# Editing a helical minibinder against a DUF4268 protein

A phenylalanine, flanked along its helix by a methionine and several acidic residues, marked the site studied here. It belonged to the target, a DUF4268 domain-containing protein from Oceanospirillaceae.

Target sequence: MVLAEDKKLTVIFRVEPGCLGPEGLSHVDKFCIQALLQLQQIHPEFLKWQVVPRHDKNLAEMGFAINAKILNRDQAKRYMEYLKQDIDAFEMSIFDKIPDLIDQYFGR

Starting binder: NKKIREIEKKLKELEEKEKEYEEKYKSGGISEEEYKEFLQKYYSTKFRLDLHRKIYKRKLKEKRERGESVEDEEEQ

A model of the two together, with the target as the first chain:
Amino acid sequence: MVLAEDKKLTVIFRVEPGCLGPEGLSHVDKFCIQALLQLQQIHPEFLKWQVVPRHDKNLAEMGFAINAKILNRDQAKRYMEYLKQDIDAFEMSIFDKIPDLIDQYFGR
Amino acid sequence: NKKIREIEKKLKELEEKEKEYEEKYKSGGISEEEYKEFLQKYYSTKFRLDLHRKIYKRKLKEKRERGESVEDEEEQ
């Protein structure tokens, strides 16, 4: 399924600086840029990606938007179901990539 | 829940390994570079496990709100 750009679901991955270690704040901006390059290859036919540092702890590590409007979890779940995706399984699969993305960032 | 208990076991094992590496570093048994590399891996792994735990806890809460039995998730 290939969607028009304004119909694509934007996945907002918010990166906790602490996952990069004790000096994570000094790395998180550059890490987000590098992680985006990898993550944007995932389902580009119906997804768009934003990868940003998680500065507001009230915001979840994964958020979703359509046409720049933030969706709540139930709305995102229904749209993901329309795309034949399980939102929980998708979220877990992305979080499973975190250690490898961090290893790549540090050259390991 | 079985998945949550598995994750908590892994988190405990990871914490014990962190204490082991800290002791090795303090005693001079590993270099500062080796210890920093371990810490980076430690924090990234811990973060991944913490996120998985959050997801399973949310799924369990959603099942209880739908009135489904929690015991139905004990199988492998």

All structures and binding outcomes here were computed, not measured.

That phenylalanine was the target's Phe95. The 76-residue binder laid its second helix across it, reaching target Pro22 and Arg108 at one end and target Asp88 and Glu91 at the other. Each trial edited the best design so far, called the baseline, and was compared with it.

## Trial 1: Y43V

When introduced into this binder, Y43V was predicted to impair binding. Binder Tyr43 had rested against Gly21 and Pro22 in a target loop, whereas valine touched target Cys19 instead. A short, branched side chain probably could not cover the loop as the flat ring had. The edit was dropped.

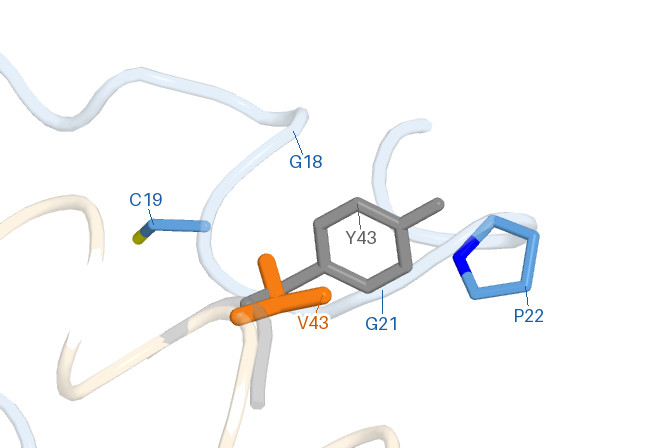
Y43V, with the old side chain in gray, the new one in orange, and target Gly18, Cys19, Gly21 and Pro22 in blue. Throughout, dashed lines are the polar contacts of just the one model drawn; a bond that most other predictions lack is treated as absent in the text.

## Trial 2: E37R

Under the E37R variant, the modelled interaction was essentially unaffected, and the baseline stood. Binder Glu37 had formed a salt bridge with target Arg108, and the new arginine still lay against that residue despite their like charges. Tolerance of a charge reversal suggested that the bridge contributed little.

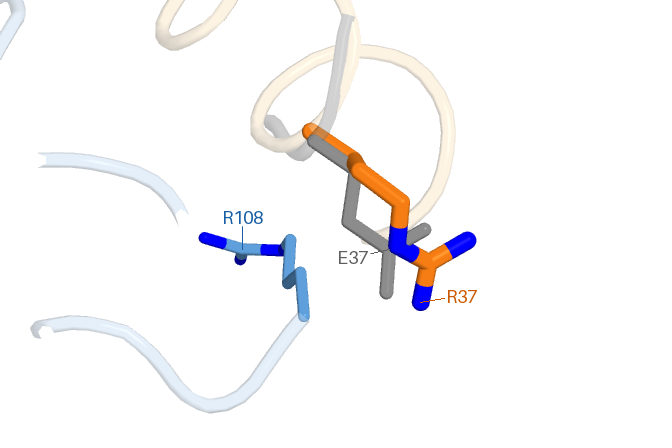
E37R beside target Arg108.

## Trial 3: L51F

Consider L51F, which left predicted binding about the same. Like binder Leu51, phenylalanine contacted target Glu61 and Phe95, and it also reached target Glu91. Nearby, binder Ile55 lost contact with target Phe95, so the larger ring may simply have redistributed the packing. Leucine stayed.

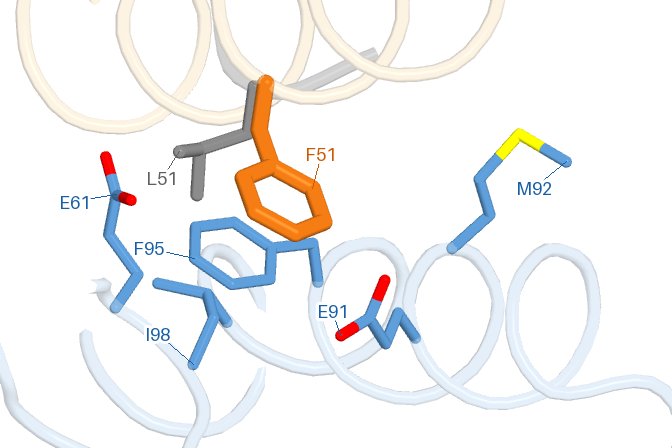
L51F among target Glu61, Glu91, Met92, Phe95 and Ile98.

## Trial 4: S44D+H52W

When introduced together, S44D+H52W severely impaired predicted binding and were discarded. Binder Ser44 had touched target Ile102 and shared a backbone hydrogen bond with target Cys19, while binder His52 had met target Met92 and Asp96. The variant could not be placed reliably. Added charge at 44 or bulk at 52 could have been responsible.

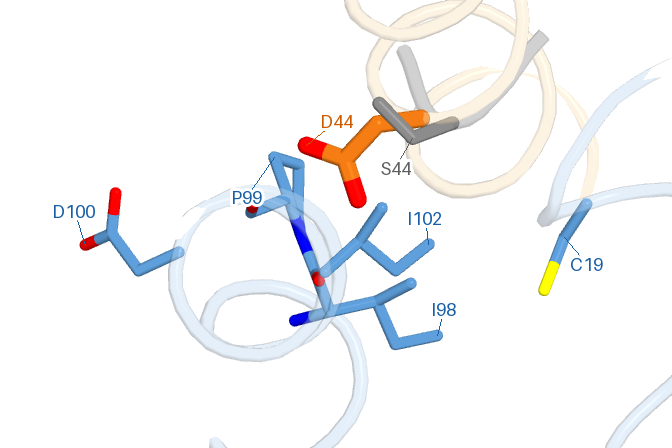
S44D, overlaid on the baseline's pose, near target Cys19, Ile98, Pro99, Asp100 and Ile102.

## Trial 5: Y43R+R58Y

Under Y43R+R58Y, interaction was predicted to be strongly disfavoured, and no dependable arrangement emerged. The pair removed both the binder's ring against target Gly21 and Pro22 and the salt bridges from binder Arg58 to target Asp88 and Glu91. Loosening both ends of the interface at once may have been too costly. Neither edit was kept.

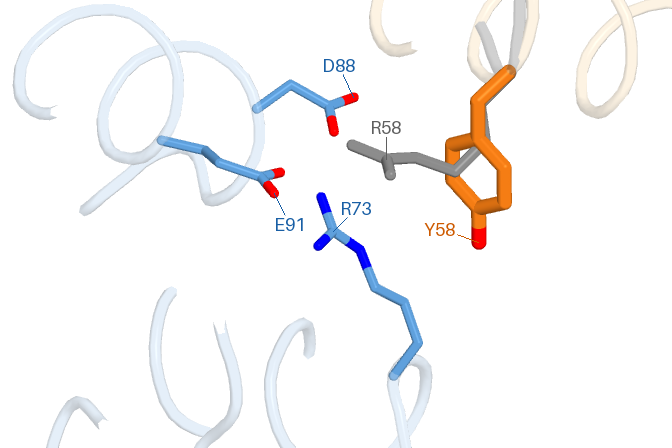
R58Y, overlaid on the baseline's pose, with target Arg73, Asp88 and Glu91.

## Trial 6: K41R+R48L

Consider K41R+R48L, which made little difference to computed binding. Binder Lys41 had only grazed target Asp103, and arginine formed a salt bridge there, though close to the positive target Arg108. Binder Leu48 kept arginine's packing against target Phe95 and Pro99 but gave up the bridge to target Asp96. Gains and losses may have cancelled, and the baseline stood.

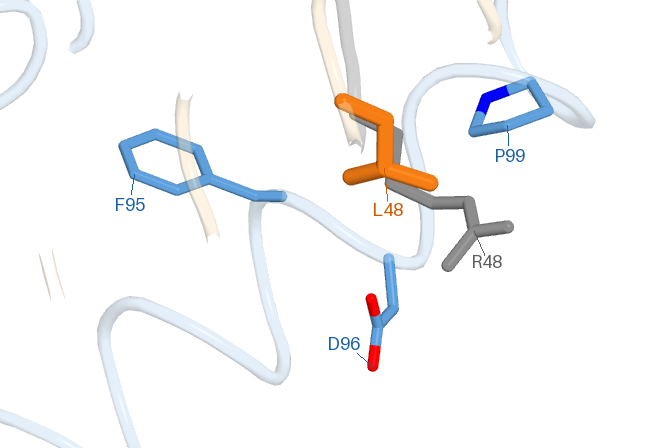
R48L facing target Phe95, Asp96 and Pro99.

## Trial 7: K41N+R58S

When made in this binder, K41N+R58S weakened predicted binding and were set aside. Binder Asn41, like the lysine before it, hardly reached target Asp103. Binder Ser58 found no lasting partner, whereas arginine had paired with target Asp88 and Glu91. That loss seemed the likelier cause, although neither edit was tested alone.

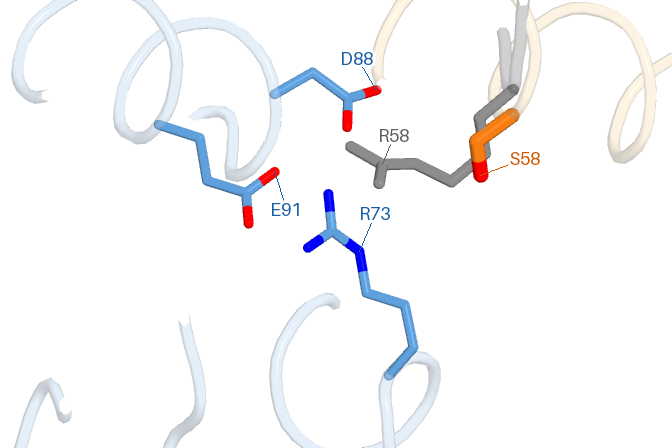
R58S with target Arg73, Asp88 and Glu91.

## Trial 8: E37R+F47R

Under E37R+F47R, the modelled interaction was disfavoured, and the pair was dropped. E37R alone had been neutral, which pointed to position 47. Binder Phe47 had contacted target Glu16, Cys19 and Ile98. Arginine gained salt bridges to target Glu16 and Glu61, but lost Ile98 and approached the target's own Arg54. Charge pairing apparently could not replace hydrophobic packing here.

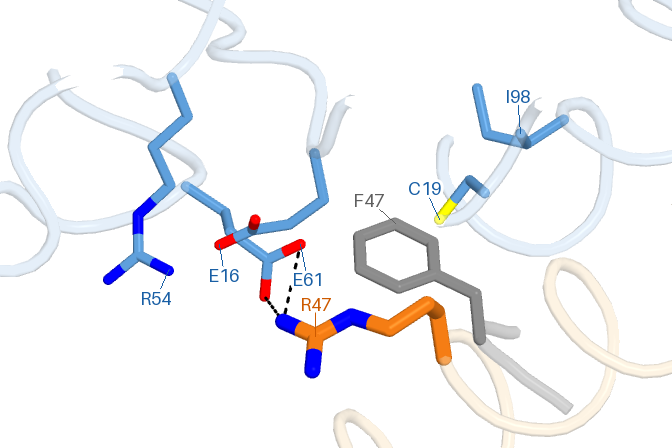
F47R among target Glu16, Cys19, Arg54, Glu61 and Ile98.

## Trial 9: H52Y

Consider H52Y, which worsened predicted binding. Tyrosine preserved binder His52's contact with target Met92 and its hydrogen bond to target Asp96. It also pressed against Asp96, while binder Arg48 lost its packing there. The larger ring may have crowded its neighbour, but the contacts offered no firm explanation. Histidine stayed.

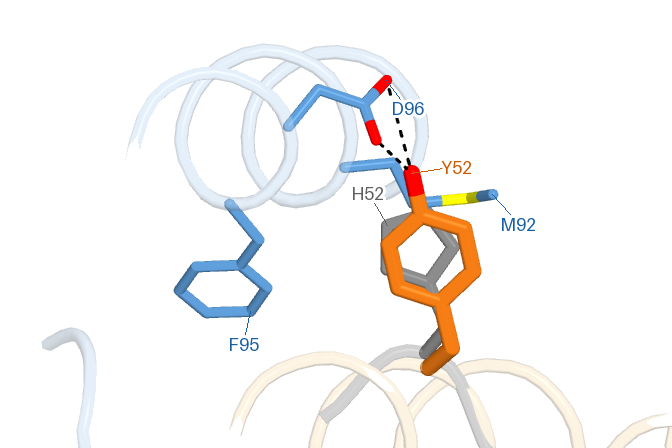
H52Y beside target Met92, Phe95 and Asp96.

## Trial 10: S44H+F47L

When introduced together, S44H+F47L were predicted to impair binding greatly, leaving the binder's placement uncertain. Histidine put a ring where the small binder Ser44 had approached target Cys19 and Ile102, and leucine removed the binder's ring against target Ile98. Crowding, lost packing or both were plausible. The baseline was retained.

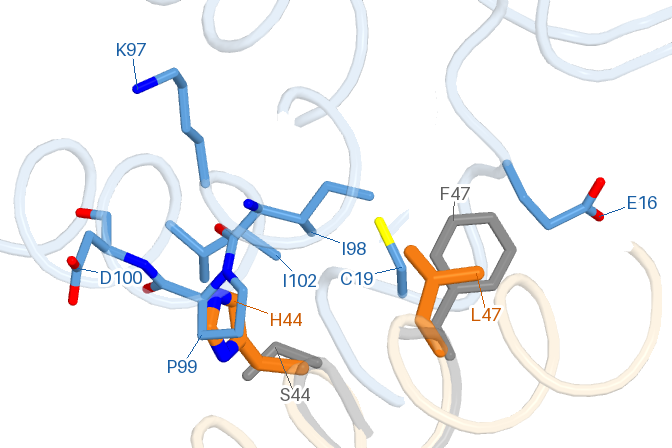
S44H+F47L, overlaid on the baseline's pose, near target Glu16, Cys19, Ile98, Pro99 and Ile102.

## Trial 11: H52F+I55R

Under H52F+I55R, the computed interaction was heavily disfavoured, with no trustworthy model of the complex. Phenylalanine could not make binder His52's hydrogen bond to target Asp96. Arginine brought charge to where binder Ile55 had nestled among target Asp88, Glu91, Met92 and Phe95. Either might have done the damage, and both were discarded.

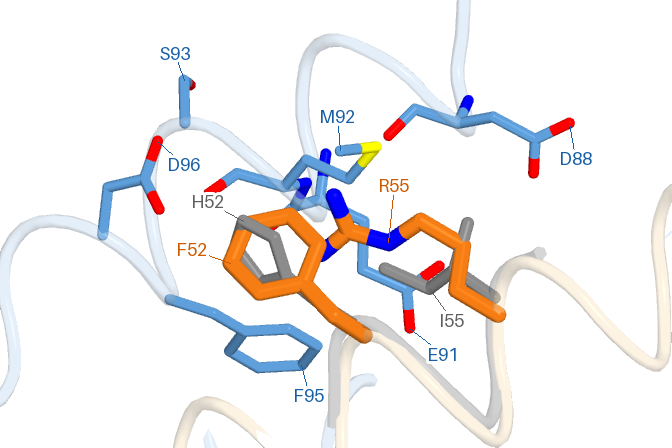
H52F+I55R, overlaid on the baseline's pose, with target Asp88, Glu91, Met92, Phe95 and Asp96.

## Trial 12: S44A

Consider S44A, which improved predicted binding and entered the baseline. Binder Ala44 kept the backbone hydrogen bond to target Cys19 and the contact with target Ile102, and added target Pro99. Alanine favours helices and has no hydroxyl to bury, which probably suited this close, nonpolar spot. The gain came even though binder Glu37 lost its bridge to target Arg108.

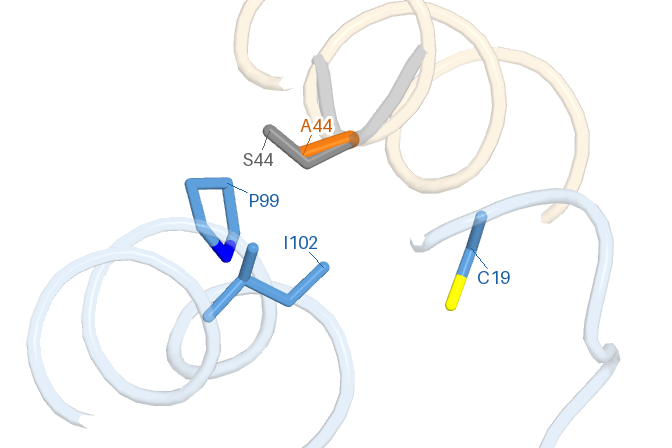
S44A with target Cys19, Pro99 and Ile102.

## Trial 13: F47W+L51K

When introduced into the new baseline, F47W+L51K improved modelled binding, and both were carried forward. Binder Trp47 kept phenylalanine's contacts with target Cys19 and Ile98, left target Glu16, reached target Phe13 and Phe95, and donated a hydrogen bond to target Glu61. Binder Lys51 lay against target Glu61 and Phe95 as leucine had, while adding a salt bridge to Glu61.

Each new side chain combined a nonpolar body with a polar nitrogen, a likely match for a hydrophobic patch bordered by an acid. Their separate contributions remained unknown.

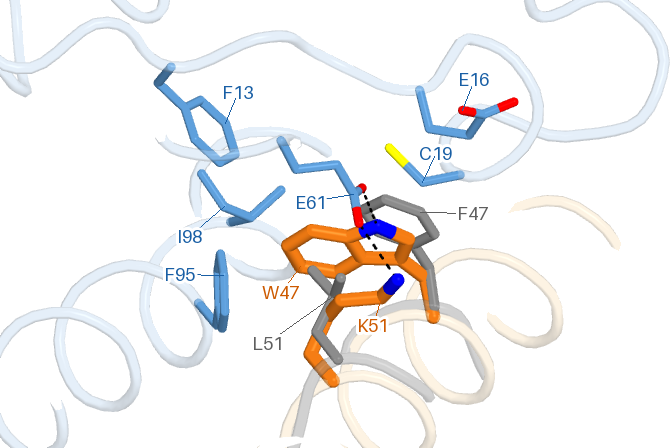
F47W+L51K among target Phe13, Glu16, Cys19, Glu61, Phe95 and Ile98.

## Trial 14: Q40R+K59L

Under Q40R+K59L, interaction was predicted to be disfavoured, so the baseline stood. Binder Arg40 still touched target Phe106 but lacked glutamine's hydrogen bond to target Arg108, against which binder Glu37 and Lys41 also stopped packing. Binder Leu59 touched target Asp88 without lysine's complementary charge. Either polar loss could have mattered.

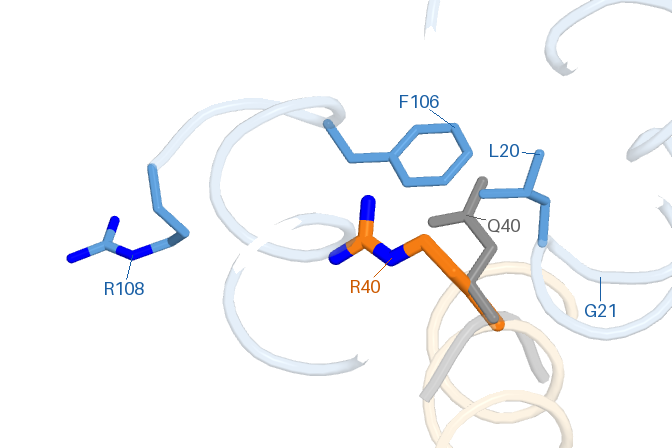
Q40R near target Leu20, Gly21, Phe106 and Arg108.

## Trial 15: K36H+W47S

Consider K36H+W47S, which sharply worsened predicted binding and was rejected. Of the broad surface covered by binder Trp47, serine reached only target Cys19. Binder His36 also lost lysine's salt bridge to target Glu23. Uncovering the hydrophobic patch was probably the larger cost, though the paired edits left that unproven.

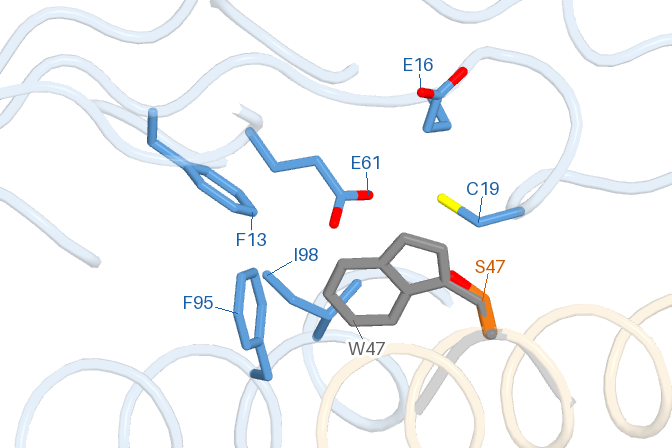
W47S with target Phe13, Glu16, Cys19, Glu61, Phe95 and Ile98.

## Trial 16: R48L+K54M

When introduced together, R48L+K54M improved computed binding and joined the baseline. By then binder Arg48 touched target Asp96 and Pro99 without a salt bridge, and leucine kept those neighbours while adding target Phe95. Binder Lys54 had lacked a stable partner, and methionine just brushed target Glu91 and Phe95. Elsewhere, binder Lys41 gained a bridge to target Asp103.

R48L had brought no predicted gain alongside K41R in trial 6. It may have helped here because there was no longer a bridge to sacrifice, but K54M could equally have contributed.

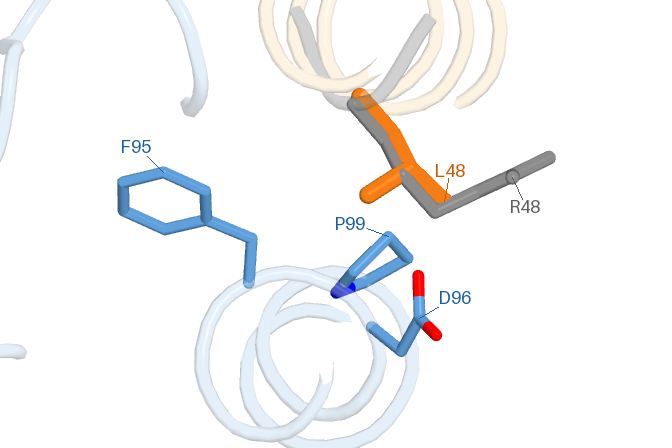
R48L against target Phe95, Asp96 and Pro99.

## Trial 17: R58P

Under the R58P variant, the modelled interaction was disfavoured. Binder Arg58 had leaned on target Arg73 and bridged to target Asp88 and Glu91, and proline maintained none of this. Proline can also distort a helix, though the lost contacts may have been explanation enough. Arginine stayed.

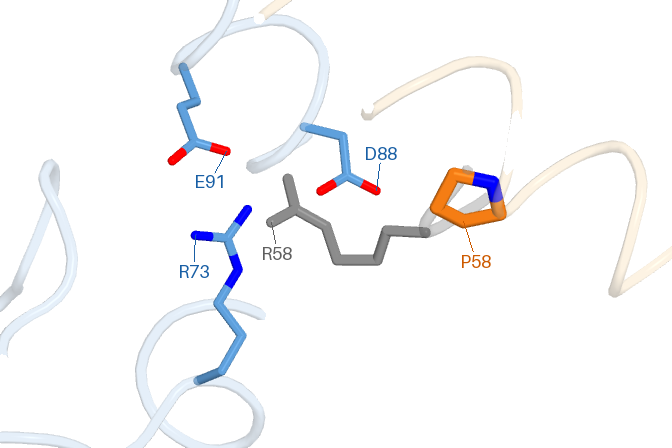
R58P near target Arg73, Asp88 and Glu91.

## Trial 18: R58D

Consider R58D, which worsened predicted binding and was dropped. The binder's new aspartate lost the bridges to target Asp88 and Glu91 and formed no lasting pair with target Arg73. As with the other replacements of binder Arg58, the result suggested a need for both reach and positive charge.

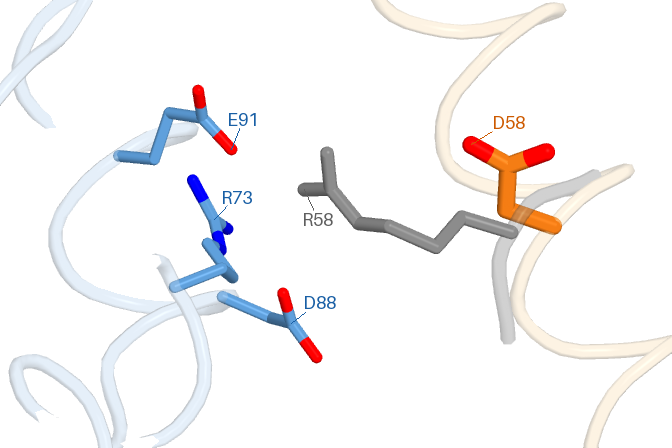
R58D beside target Arg73, Asp88 and Glu91.

## The resulting design

The best design was the baseline set in trial 16, carrying S44A+F47W+R48L+L51K+K54M. It was predicted to bind far better than the starting binder, and its interface was modelled with confidence.

Final binder: NKKIREIEKKLKELEEKEKEYEEKYKSGGISEEEYKEFLQKYYATKWLLDKHRMIYKRKLKEKRERGESVEDEEEQ

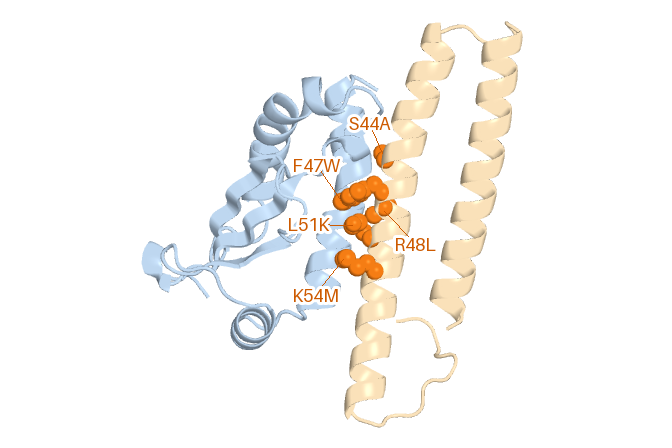
The whole final complex, with the target in pale blue, the binder in pale orange and the side chains that differ from the start as orange spheres.

## What this target wants from a binder

At the centre, the predictions favoured nonpolar coverage of target Phe95 and its neighbours. The best combination placed tryptophan at binder position 47 and lysine at 51, both also engaging target Glu61, with leucine at 48, methionine at 54 and the original isoleucine at 55. Support for these came from paired edits. Only the small alanine at binder position 44 improved the prediction in a trial of its own.

Around that core, the predictions favoured keeping binder Tyr43 against target Gly21 and Pro22, binder His52 beside target Met92 and Asp96, and binder Arg58 paired with target Asp88 and Glu91. Less directly, they supported binder Gln40 at target Arg108 and binder Lys59 at target Asp88. Binder position 37 tolerated either charge.

The predictions argued against removing the binder's ring at 43 or 47, enlarging the ring at 52, or giving up the long positive side chain at 58. From paired edits alone, they also cautioned against bulk or charge at 44 and charge at 55. New salt bridges did not guarantee better predicted binding, and appeared most useful where the hydrophobic packing was preserved.